# Mutating a Minibinder Against a DUF7344 Protein

The target is a DUF7344 domain-containing protein from Natronoarchaeum.

Target sequence: MSEEYGSRGEQGDAERDDGPIEFDRLFSCLSTARRRYALYCIVETPATALSTTELVNELAALERRVSDEIPPRDEIELSLRHTHLPKLSSAGVIDYDPERSVVSYCGGRRADRWLARTMDAELDRPMD

Starting binder sequence: SNLEKAREVQKEMGEEVEKIYEKAKKSDDPKERERGKRVKLAYVKLAEAIFKSIFKSIKKQEKQ

Predicted structure:
């Protein structure tokens, strides 16, 4: 006799009682600069998915602007694929598809507002 | 300035985080009390990381 699968909605609701993400996981995840910058790059992308190749390019450019250190591109890409994108996905702010090598933002409205203000303050569009 | 913007964000989110912590601290559920501690600690570390990042960015821009 097959099992029924009516509990998905309840499971999702329990995880979203404070919104779509858990703040302790989000804040812990974002304390690392590269993860925070990666999320900023993803959030600025239009509704379509962003390739990890383009993300690496944008992230490397961003890190060059905000830091004296110039990390090797291979290091950025490896850390994104193996550590940072999985952690961001686990925190619920992105969808990461490693087979297709694409990411997209899926954070909630509370995360949206906080991220927009934090990004404006931290990045201070110096090219404007 | 970036520092002024960051302080405004920290004040707004810090107030929300403090409410979460204070409510959790009074809970009868030990998991909820521990969750409140984690949220507050994680936020403090994040705020410190953001300010450090802003200082690095300002110093770099001043040299260019």
């Amino acid at each position: 006799m097959s099992e029924e699968y009516g509990s998905r909605g309840e499971q999702g609701d329990a995880e979203r009682d404070d919104g779509p993400i858990e703040f302790d996981r989000l804040f812990s995840c974002l304390s690392t600069a590269r993860r925070r910058y990666a999320l900023y790059c993803i959030v600025e992308t239009p509704a379509t998915a962003l390739s990890t190749t383009e993300l690496v390019n944008e992230l490397a450019a961003l890190e060059r602007r905000v830091s004296d250190e110039i990390p090797p591109r291979d290091e950025i890409e490896l850390s994104l694929r193996h550590t940072h994108l999985p952690k961001l996905s686990s925190a619920g702010v992105i969808d990461y598809d490693p087979e297709r090598s694409v990411v997209s933002y899926c954070g909630g409205r509370r995360a949206d507002r906080w991220l927009a203000r934090t990004m404006d303050a931290e990045l201070d569009r110096p090219m404007d | 300035s970036n520092l002024e913007k960051a302080r405004e964000v920290q004040k707004e989110m810090g107030e929300e985080v403090e409410k979460i912590y204070e409510k959790a601290k009074k809970s009868d559920d030990p998991k909820e009390r521990e969750r409140g501690k984690r949220v507050k600690l994680a936020y403090v570390k994040l705020a410190e990381a953001i300010f450090k990042s802003i200082f690095k960015s300002i110093k770099k821009q001043e040299k260019q």

All structures and binding outcomes here are computed predictions, and none has been tested by experiment.

## Mutant 1: M13Y and S53F

Together, M13Y and S53F are predicted to leave the binder holding the target far less tightly. In the binder's first helix, Tyr13 keeps methionine's contact with target Trp114 and adds a hydrogen bond to target Arg113. In the second helix, Ser53 hydrogen-bonds to target Tyr37 and Glu122, whereas Phe53, having no hydroxyl, simply rests against target Val66 and Glu122.

Binder Glu12 gains a salt bridge to target Arg113, but binder Val17 and Val39 lose touch with target Phe27. The bulky rings may disturb the fit, although neither mutation can be blamed individually. The starting design remains the current lead.

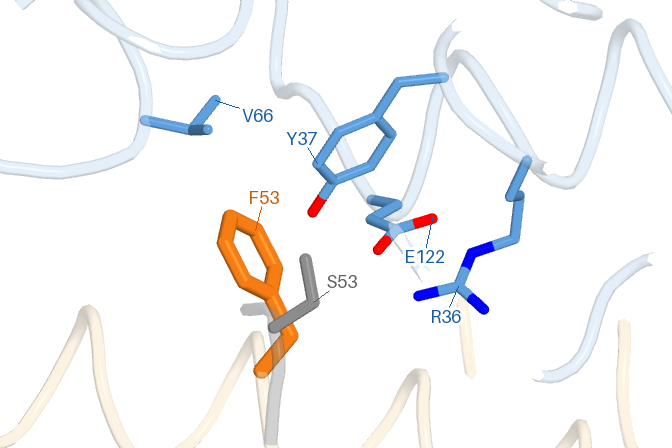
S53F is shown with target Arg36, Tyr37, Val66 and Glu122, with the old side chain in gray, the new one in orange and target residues in blue. In every panel, a dashed line is a polar contact in that particular model; the text goes by what most predictions agree on, which may be fewer bonds.

## Mutant 2: K60M

Against the target, K60M makes for an essentially unchanged binder in the prediction. Lys60, near the end of the binder's second helix, only grazes target Val66, Ser67 and Asp68. Methionine settles more closely against all three, but this largely polar patch probably offers little reward for a hydrophobic side chain. Lys60 stays.

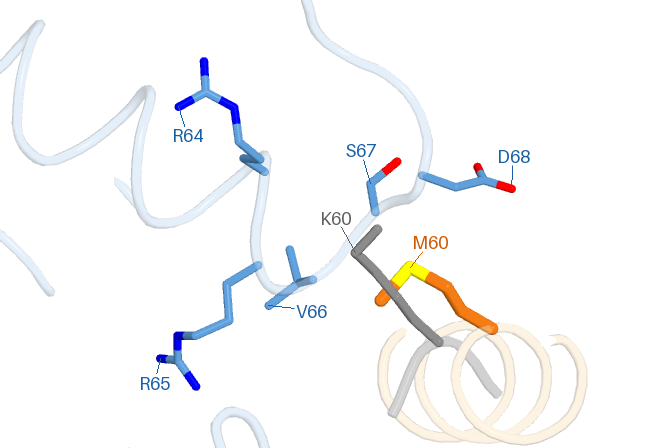
K60M is shown beside target residues Arg64 through Asp68.

## Mutant 3: K5A

With K5A in place, predicted binding is about the same as for the current lead. Lys5, in the binder's first helix, lies against target Asp120 and Ala121 and forms salt bridges with target Asp120 and Asp124. Alanine makes no lasting contact. Exposed salt bridges often contribute little because water solvates the separated charges well, which may be the case here. The mutation is not kept.

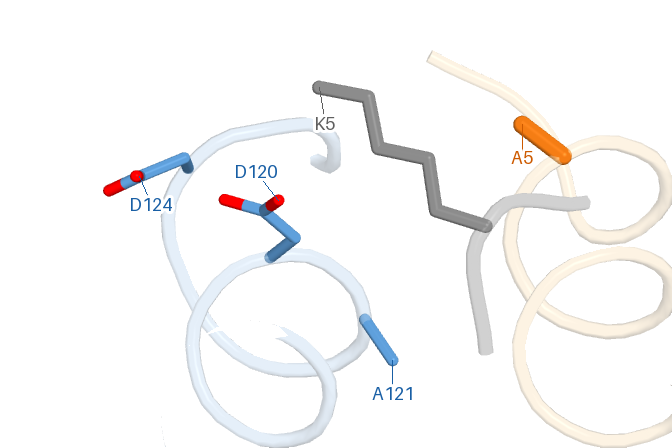
K5A is shown with target Asp120, Ala121 and Asp124.

## Mutant 4: S57R

If the binder acquires S57R, the complex is expected to be about as stable as before. Ser57, in the binder's second helix, has no persistent partner. Arginine reaches target Val66 and hydrogen-bonds to the backbone of target Glu122. The cost of immobilizing a long, flexible side chain may cancel these gains, and the current lead keeps serine.

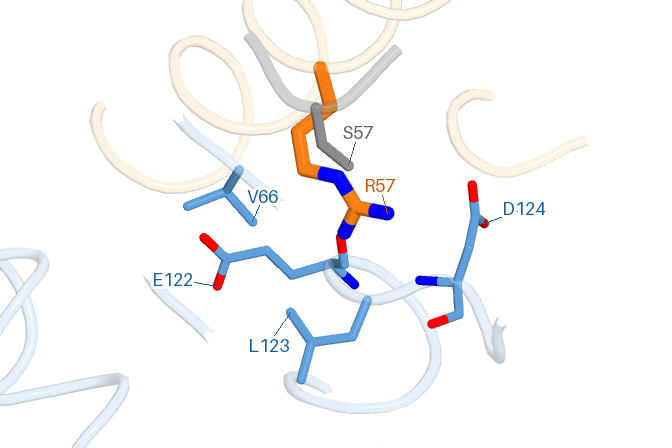
S57R is shown with target Val66, Glu122, Leu123 and Asp124.

## Mutant 5: Y43W

For the Y43W mutant, the computed strength of binding holds roughly steady. Tyr43, in the binder's second helix, sits against target Phe27. Tryptophan preserves that contact and extends to target Trp114, while binder Lys60 picks up a hydrogen bond to the backbone of target Arg65. The site appears to accommodate the larger ring without benefiting from it, so Tyr43 is retained.

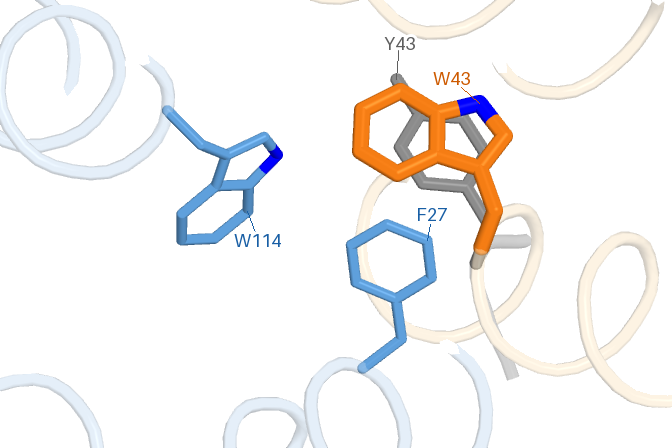
Y43W is shown with target Phe27 and Trp114.

## Mutant 6: R35E and A42S

R35E and A42S are predicted to render the binder more potent at binding the target. Both lie in the binder's second helix. Arg35 has no stable contact, whereas Glu35 nestles against target Pro20 and Ile21. Ser42 exchanges alanine's contact with target Phe27 for a hydrogen bond to target Asp24.

Elsewhere, binder Met13 reaches target Thr118, binder Glu16 forms a salt bridge with target Arg117, and binder Lys5 draws away from target Asp120. Better packing at position 35 and a hydroxyl suited to the target's carboxylate are both plausible explanations, and this mutant cannot separate them. Both mutations enter the current lead.

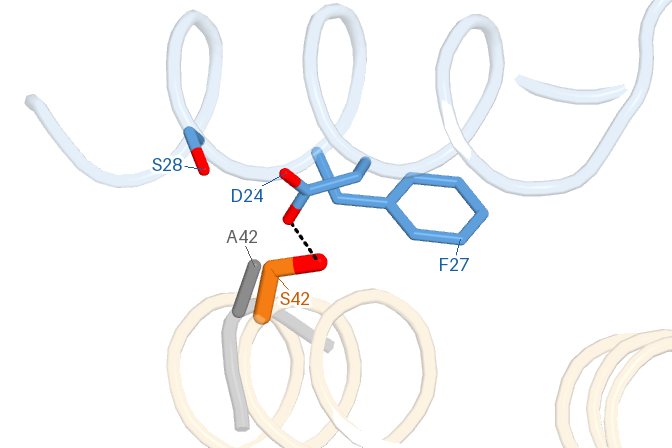
A42S is shown with target Asp24, Phe27 and Ser28.

## Mutant 7: A6R

In the model, A6R leaves the binder gripping the target more tightly. Ala6, in the binder's first helix, touches target Ala121. Arginine maintains that contact and hydrogen-bonds to the backbone of target Ala121 and Glu122. These residues close a helix, where free carbonyl groups make good partners for a positively charged donor, and this probably explains the gain.

Binder Val39 also meets target Pro20, while binder Met13 loses target Thr118. A6R is carried forward.

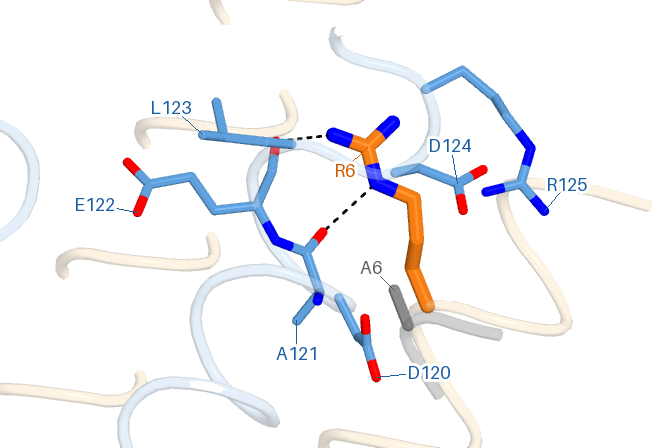
A6R is shown beside target residues Asp120 through Arg125.

## Mutant 8: N2Q

Against the target, N2Q makes for a worse binder in the prediction. Asn2, at the start of the binder's first helix, merely brushes target Asp124 and Arg125. The longer glutamine forms a hydrogen bond to target Asp124, and no contact is lost elsewhere, so the contacts do not explain the decline. Asn2 stays.

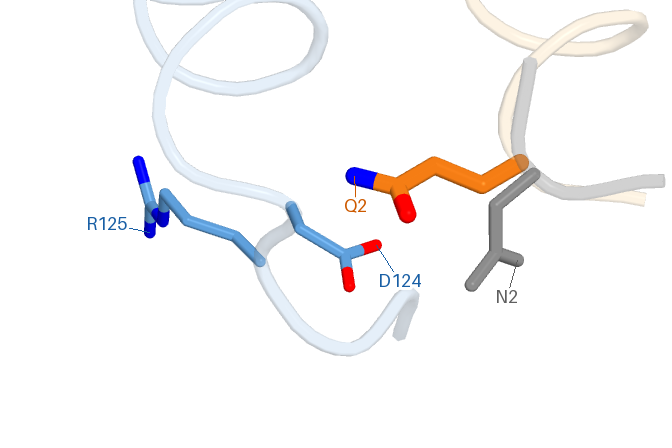
N2Q is shown with target Asp124 and Arg125.

## Mutant 9: A49D

With A49D in place, predicted binding is stronger than for the current lead. Ala49, midway along the binder's second helix, makes only glancing contact with target Ser31 and Arg36. Aspartate fits against target Ser31, Thr32 and Arg36, hydrogen-bonds to the backbone of target Ala33 and forms a salt bridge with target Arg36.

Binder Leu46 gains contact with target Ser31, while binder Ser53 sits less closely against target Glu122. The site seems to favor a polar interaction around the target's Arg36, which alanine does not supply. A49D joins the current lead.

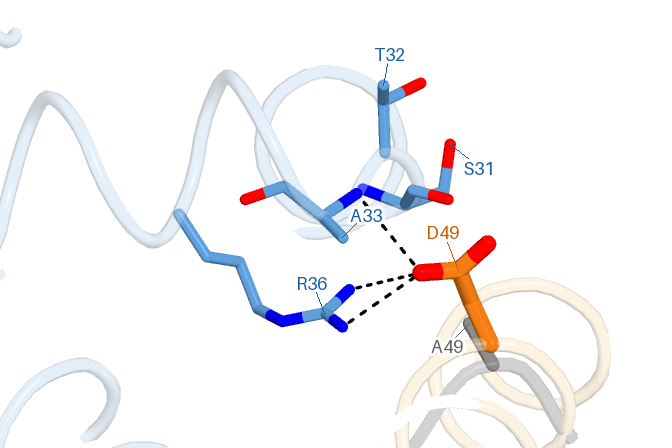
A49D is shown with target Ser31, Thr32, Ala33 and Arg36.

## Mutant 10: L46F

If the binder acquires L46F, the complex is expected to be less stable. Leu46, in the binder's second helix, fits against target Phe27, Leu30 and Ser31. Phenylalanine retains these partners and adds target Thr118, but packing is lost between binder Arg6 and target Ala121, binder Val9 and target Arg117, and binder Asp49 and target Arg36.

Such scattered losses suggest that the rigid ring props the two surfaces apart. The current lead keeps leucine.

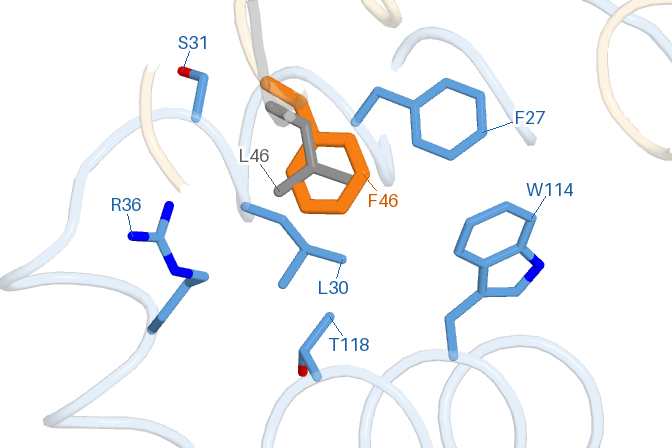
L46F is shown with target Phe27, Leu30, Ser31, Arg36, Trp114 and Thr118.

## Mutant 11: K5Q

For the K5Q mutant, computed binding strength stays much the same. In the current lead, binder Lys5 only skims target Asp120. Glutamine makes no consistent contact, although binder Gln10 now touches target Ala121. Like the alanine substitution, this suggests that the charge at position 5 matters little. The mutation is not adopted.

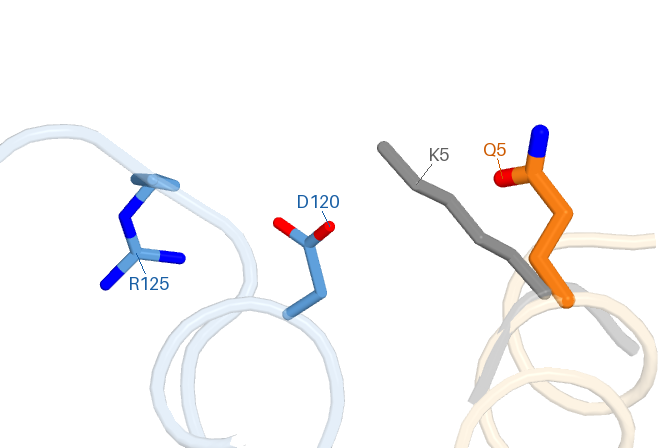
K5Q is shown with target Asp120 and Arg125.

## Mutant 12: R6A and E35Q

R6A and E35Q are predicted to render the binder less potent than the current lead. Binder Arg6 lies against target Ala121, hydrogen-bonds to its backbone and by now also forms a salt bridge with target Asp124. Alanine retains only a faint contact with target Ala121. Binder Gln35 keeps glutamate's contact with target Pro20 but loses target Ile21.

Binder Leu46 and Asp49 gain backbone hydrogen bonds to target Ser31 and Arg36, respectively, while fitting less closely against target Ser31 and Thr32. Binder Met13 regains target Thr118. Removing the arginine is the likelier cause, given its benefit in mutant 7, though this pair alone cannot establish that. Neither mutation is kept.

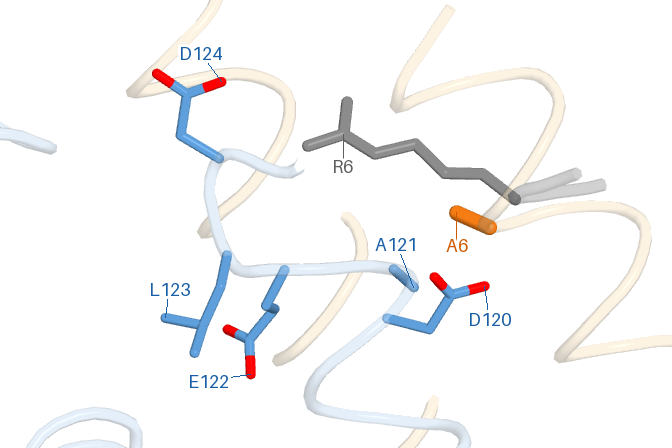
R6A is shown beside target residues Asp120 through Asp124.

## Mutant 13: Y43F and L46F

In the model, Y43F and L46F leave the binder holding the target far less tightly. Binder Phe43 keeps tyrosine's contact with target Phe27 and adds target Trp114. Binder Phe46 again adds target Thr118 to leucine's partners. Across the interface, binder Arg6 loses both its packing and its backbone hydrogen bond with target Ala121, and binder Met13 parts from target Arg117.

L46F is already unfavorable alone. The larger predicted loss here suggests that removing the tyrosine hydroxyl compounds the problem, but it does not show how Y43F would behave by itself. The current lead is unchanged.

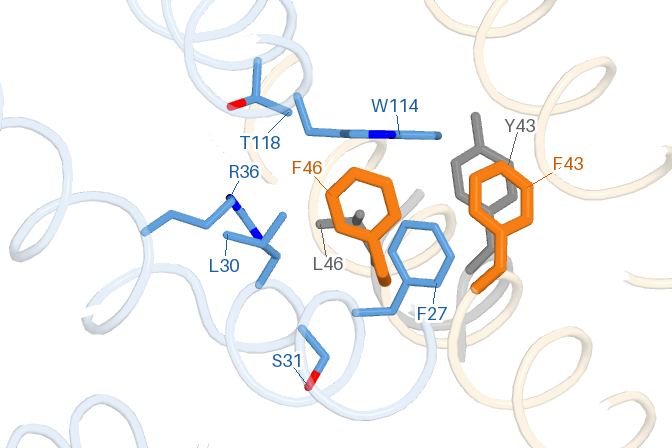
L46F and Y43F are shown with target Phe27, Leu30, Ser31, Arg36, Trp114 and Thr118.

## Mutant 14: N2Q

Applied to the current lead, which now carries Asp49, N2Q makes for about as good a binder in the prediction. Binder Asn2 has no regular partner here, and glutamine just grazes target Asp124. Binder Leu46 slips away from target Ser31. The contacts do not clarify why this outcome differs from mutant 8, but glutamine helps in neither setting, and Asn2 remains.

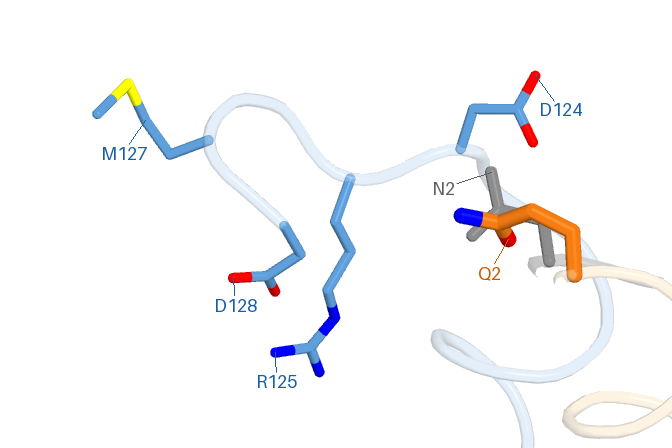
N2Q is shown with target Asp124, Arg125, Met127 and Asp128.

## Mutant 15: E32V

With E32V in place, predicted binding roughly matches that of the current lead. Glu32, early in the binder's second helix, rests against target Pro20, and valine does likewise. Binder Ser53 moves closer to target Glu122, while binder Leu46 loses target Ser31. The proline ring probably needs only a nonpolar surface, which either valine or glutamate's methylene groups can provide. Glu32 stays.

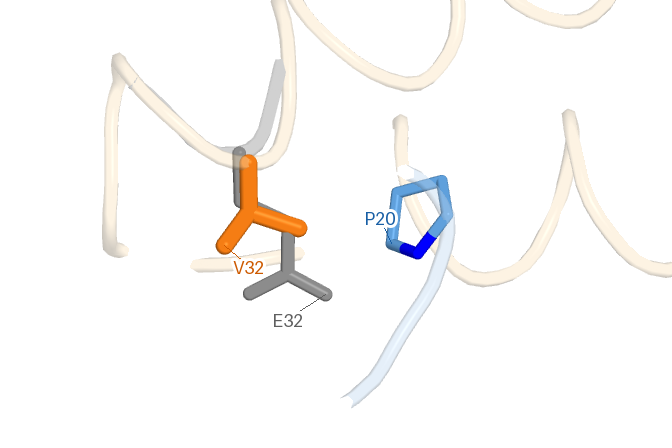
E32V is shown with target Pro20.

## Mutant 16: E35Q

If the binder acquires E35Q alone, the complex is expected to be about as stable as before. Binder Glu35 touches target Pro20 and Ile21, whereas the similarly shaped, neutral glutamine touches only the proline. Neither the negative charge nor the isoleucine contact appears essential. This result also points to R6A as the main cause of the decline in mutant 12. Glu35 is retained.

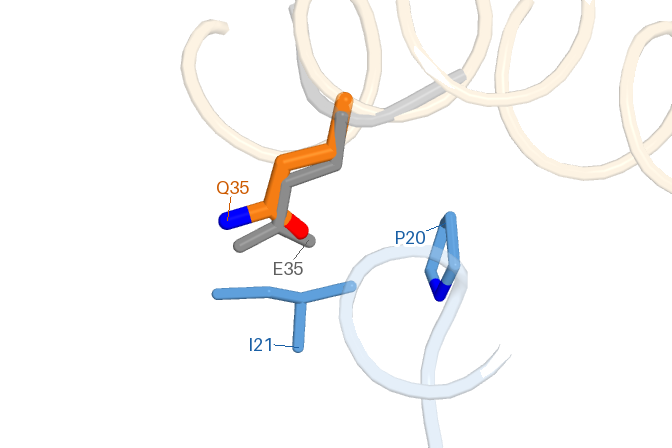
E35Q is shown with target Pro20 and Ile21, with the old binder laid onto the new pose.

## Mutant 17: D49G

For the D49G mutant, the computed strength of binding is largely preserved. Glycine gives up all of binder Asp49's side-chain interactions, including the salt bridge, but forms a backbone hydrogen bond with target Arg36. Binder Gln10, Ser42 and Ile50 gain contacts with target Ala121, Phe27 and Glu122, respectively, while binder Leu46 loses target Ser31.

The salt bridge is therefore not indispensable in the model. A different polar link to the same arginine, together with small shifts in packing, may compensate. The current lead keeps Asp49.

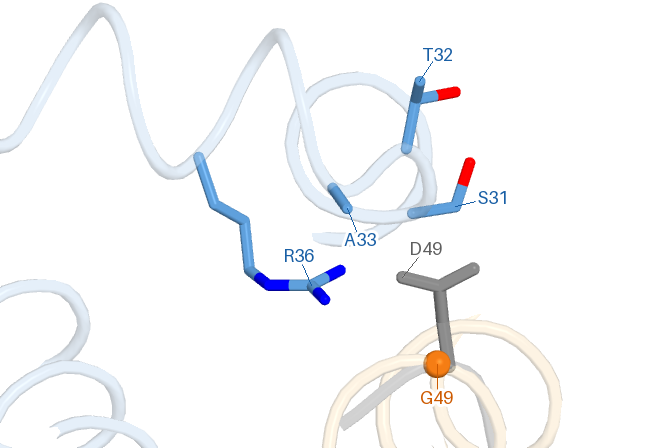
D49G is shown with target Ser31, Thr32, Ala33 and Arg36.

## The final design

The best design is mutant 9, which carries A6R, R35E, A42S and A49D. It is predicted to bind far better than the starting design, and its interface is modelled with confidence.

Final binder sequence: SNLEKRREVQKEMGEEVEKIYEKAKKSDDPKEREEGKRVKLSYVKLAEDIFKSIFKSIKKQEKQ

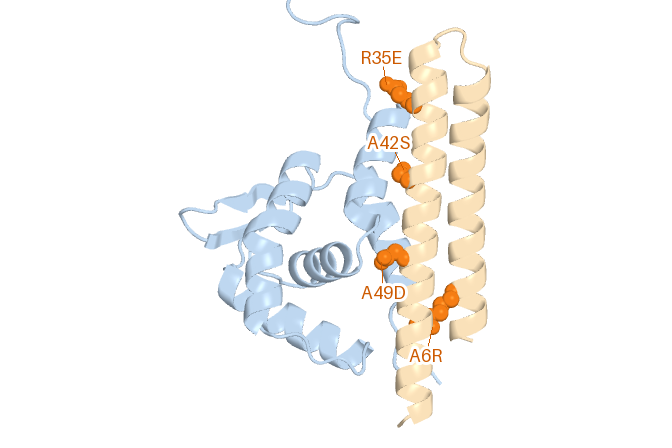
The whole final complex is shown with the target in pale blue, the binder in pale orange and the side chains that differ from the start as orange spheres.

## What the target wants from a binder

The predictions favor a closely fitted nonpolar core. Binder Val17, Val39, Tyr43 and Leu46 cover target Phe27, while binder Met13 and Val17 meet target Trp114. Position 46 does better with leucine than phenylalanine, and position 43 accepts tyrosine or tryptophan.

Around this core, the predictions favor well-placed polar groups. The clearest is arginine at binder position 6, which engages the backbone of target Ala121 and the charge of target Asp124. Position 49 benefits from a polar link to target Arg36, made by aspartate or by the backbone of glycine. Glu35 and Ser42 help as a pair, facing target Pro20 and Asp24, although position 35 need not be charged. Binder Ser53 supplies a small hydroxyl side chain for target Tyr37 and Glu122.

The changes to avoid are removing the binder's Arg6, introducing Phe46, especially alongside Phe43, and combining Tyr13 with Phe53. The substitutions tried at binder positions 2, 5, 32, 57 and 60 bring no predicted gain. On this target, the predictions favor an added contact only at certain sites, and a larger side chain can cost more elsewhere than it gains locally.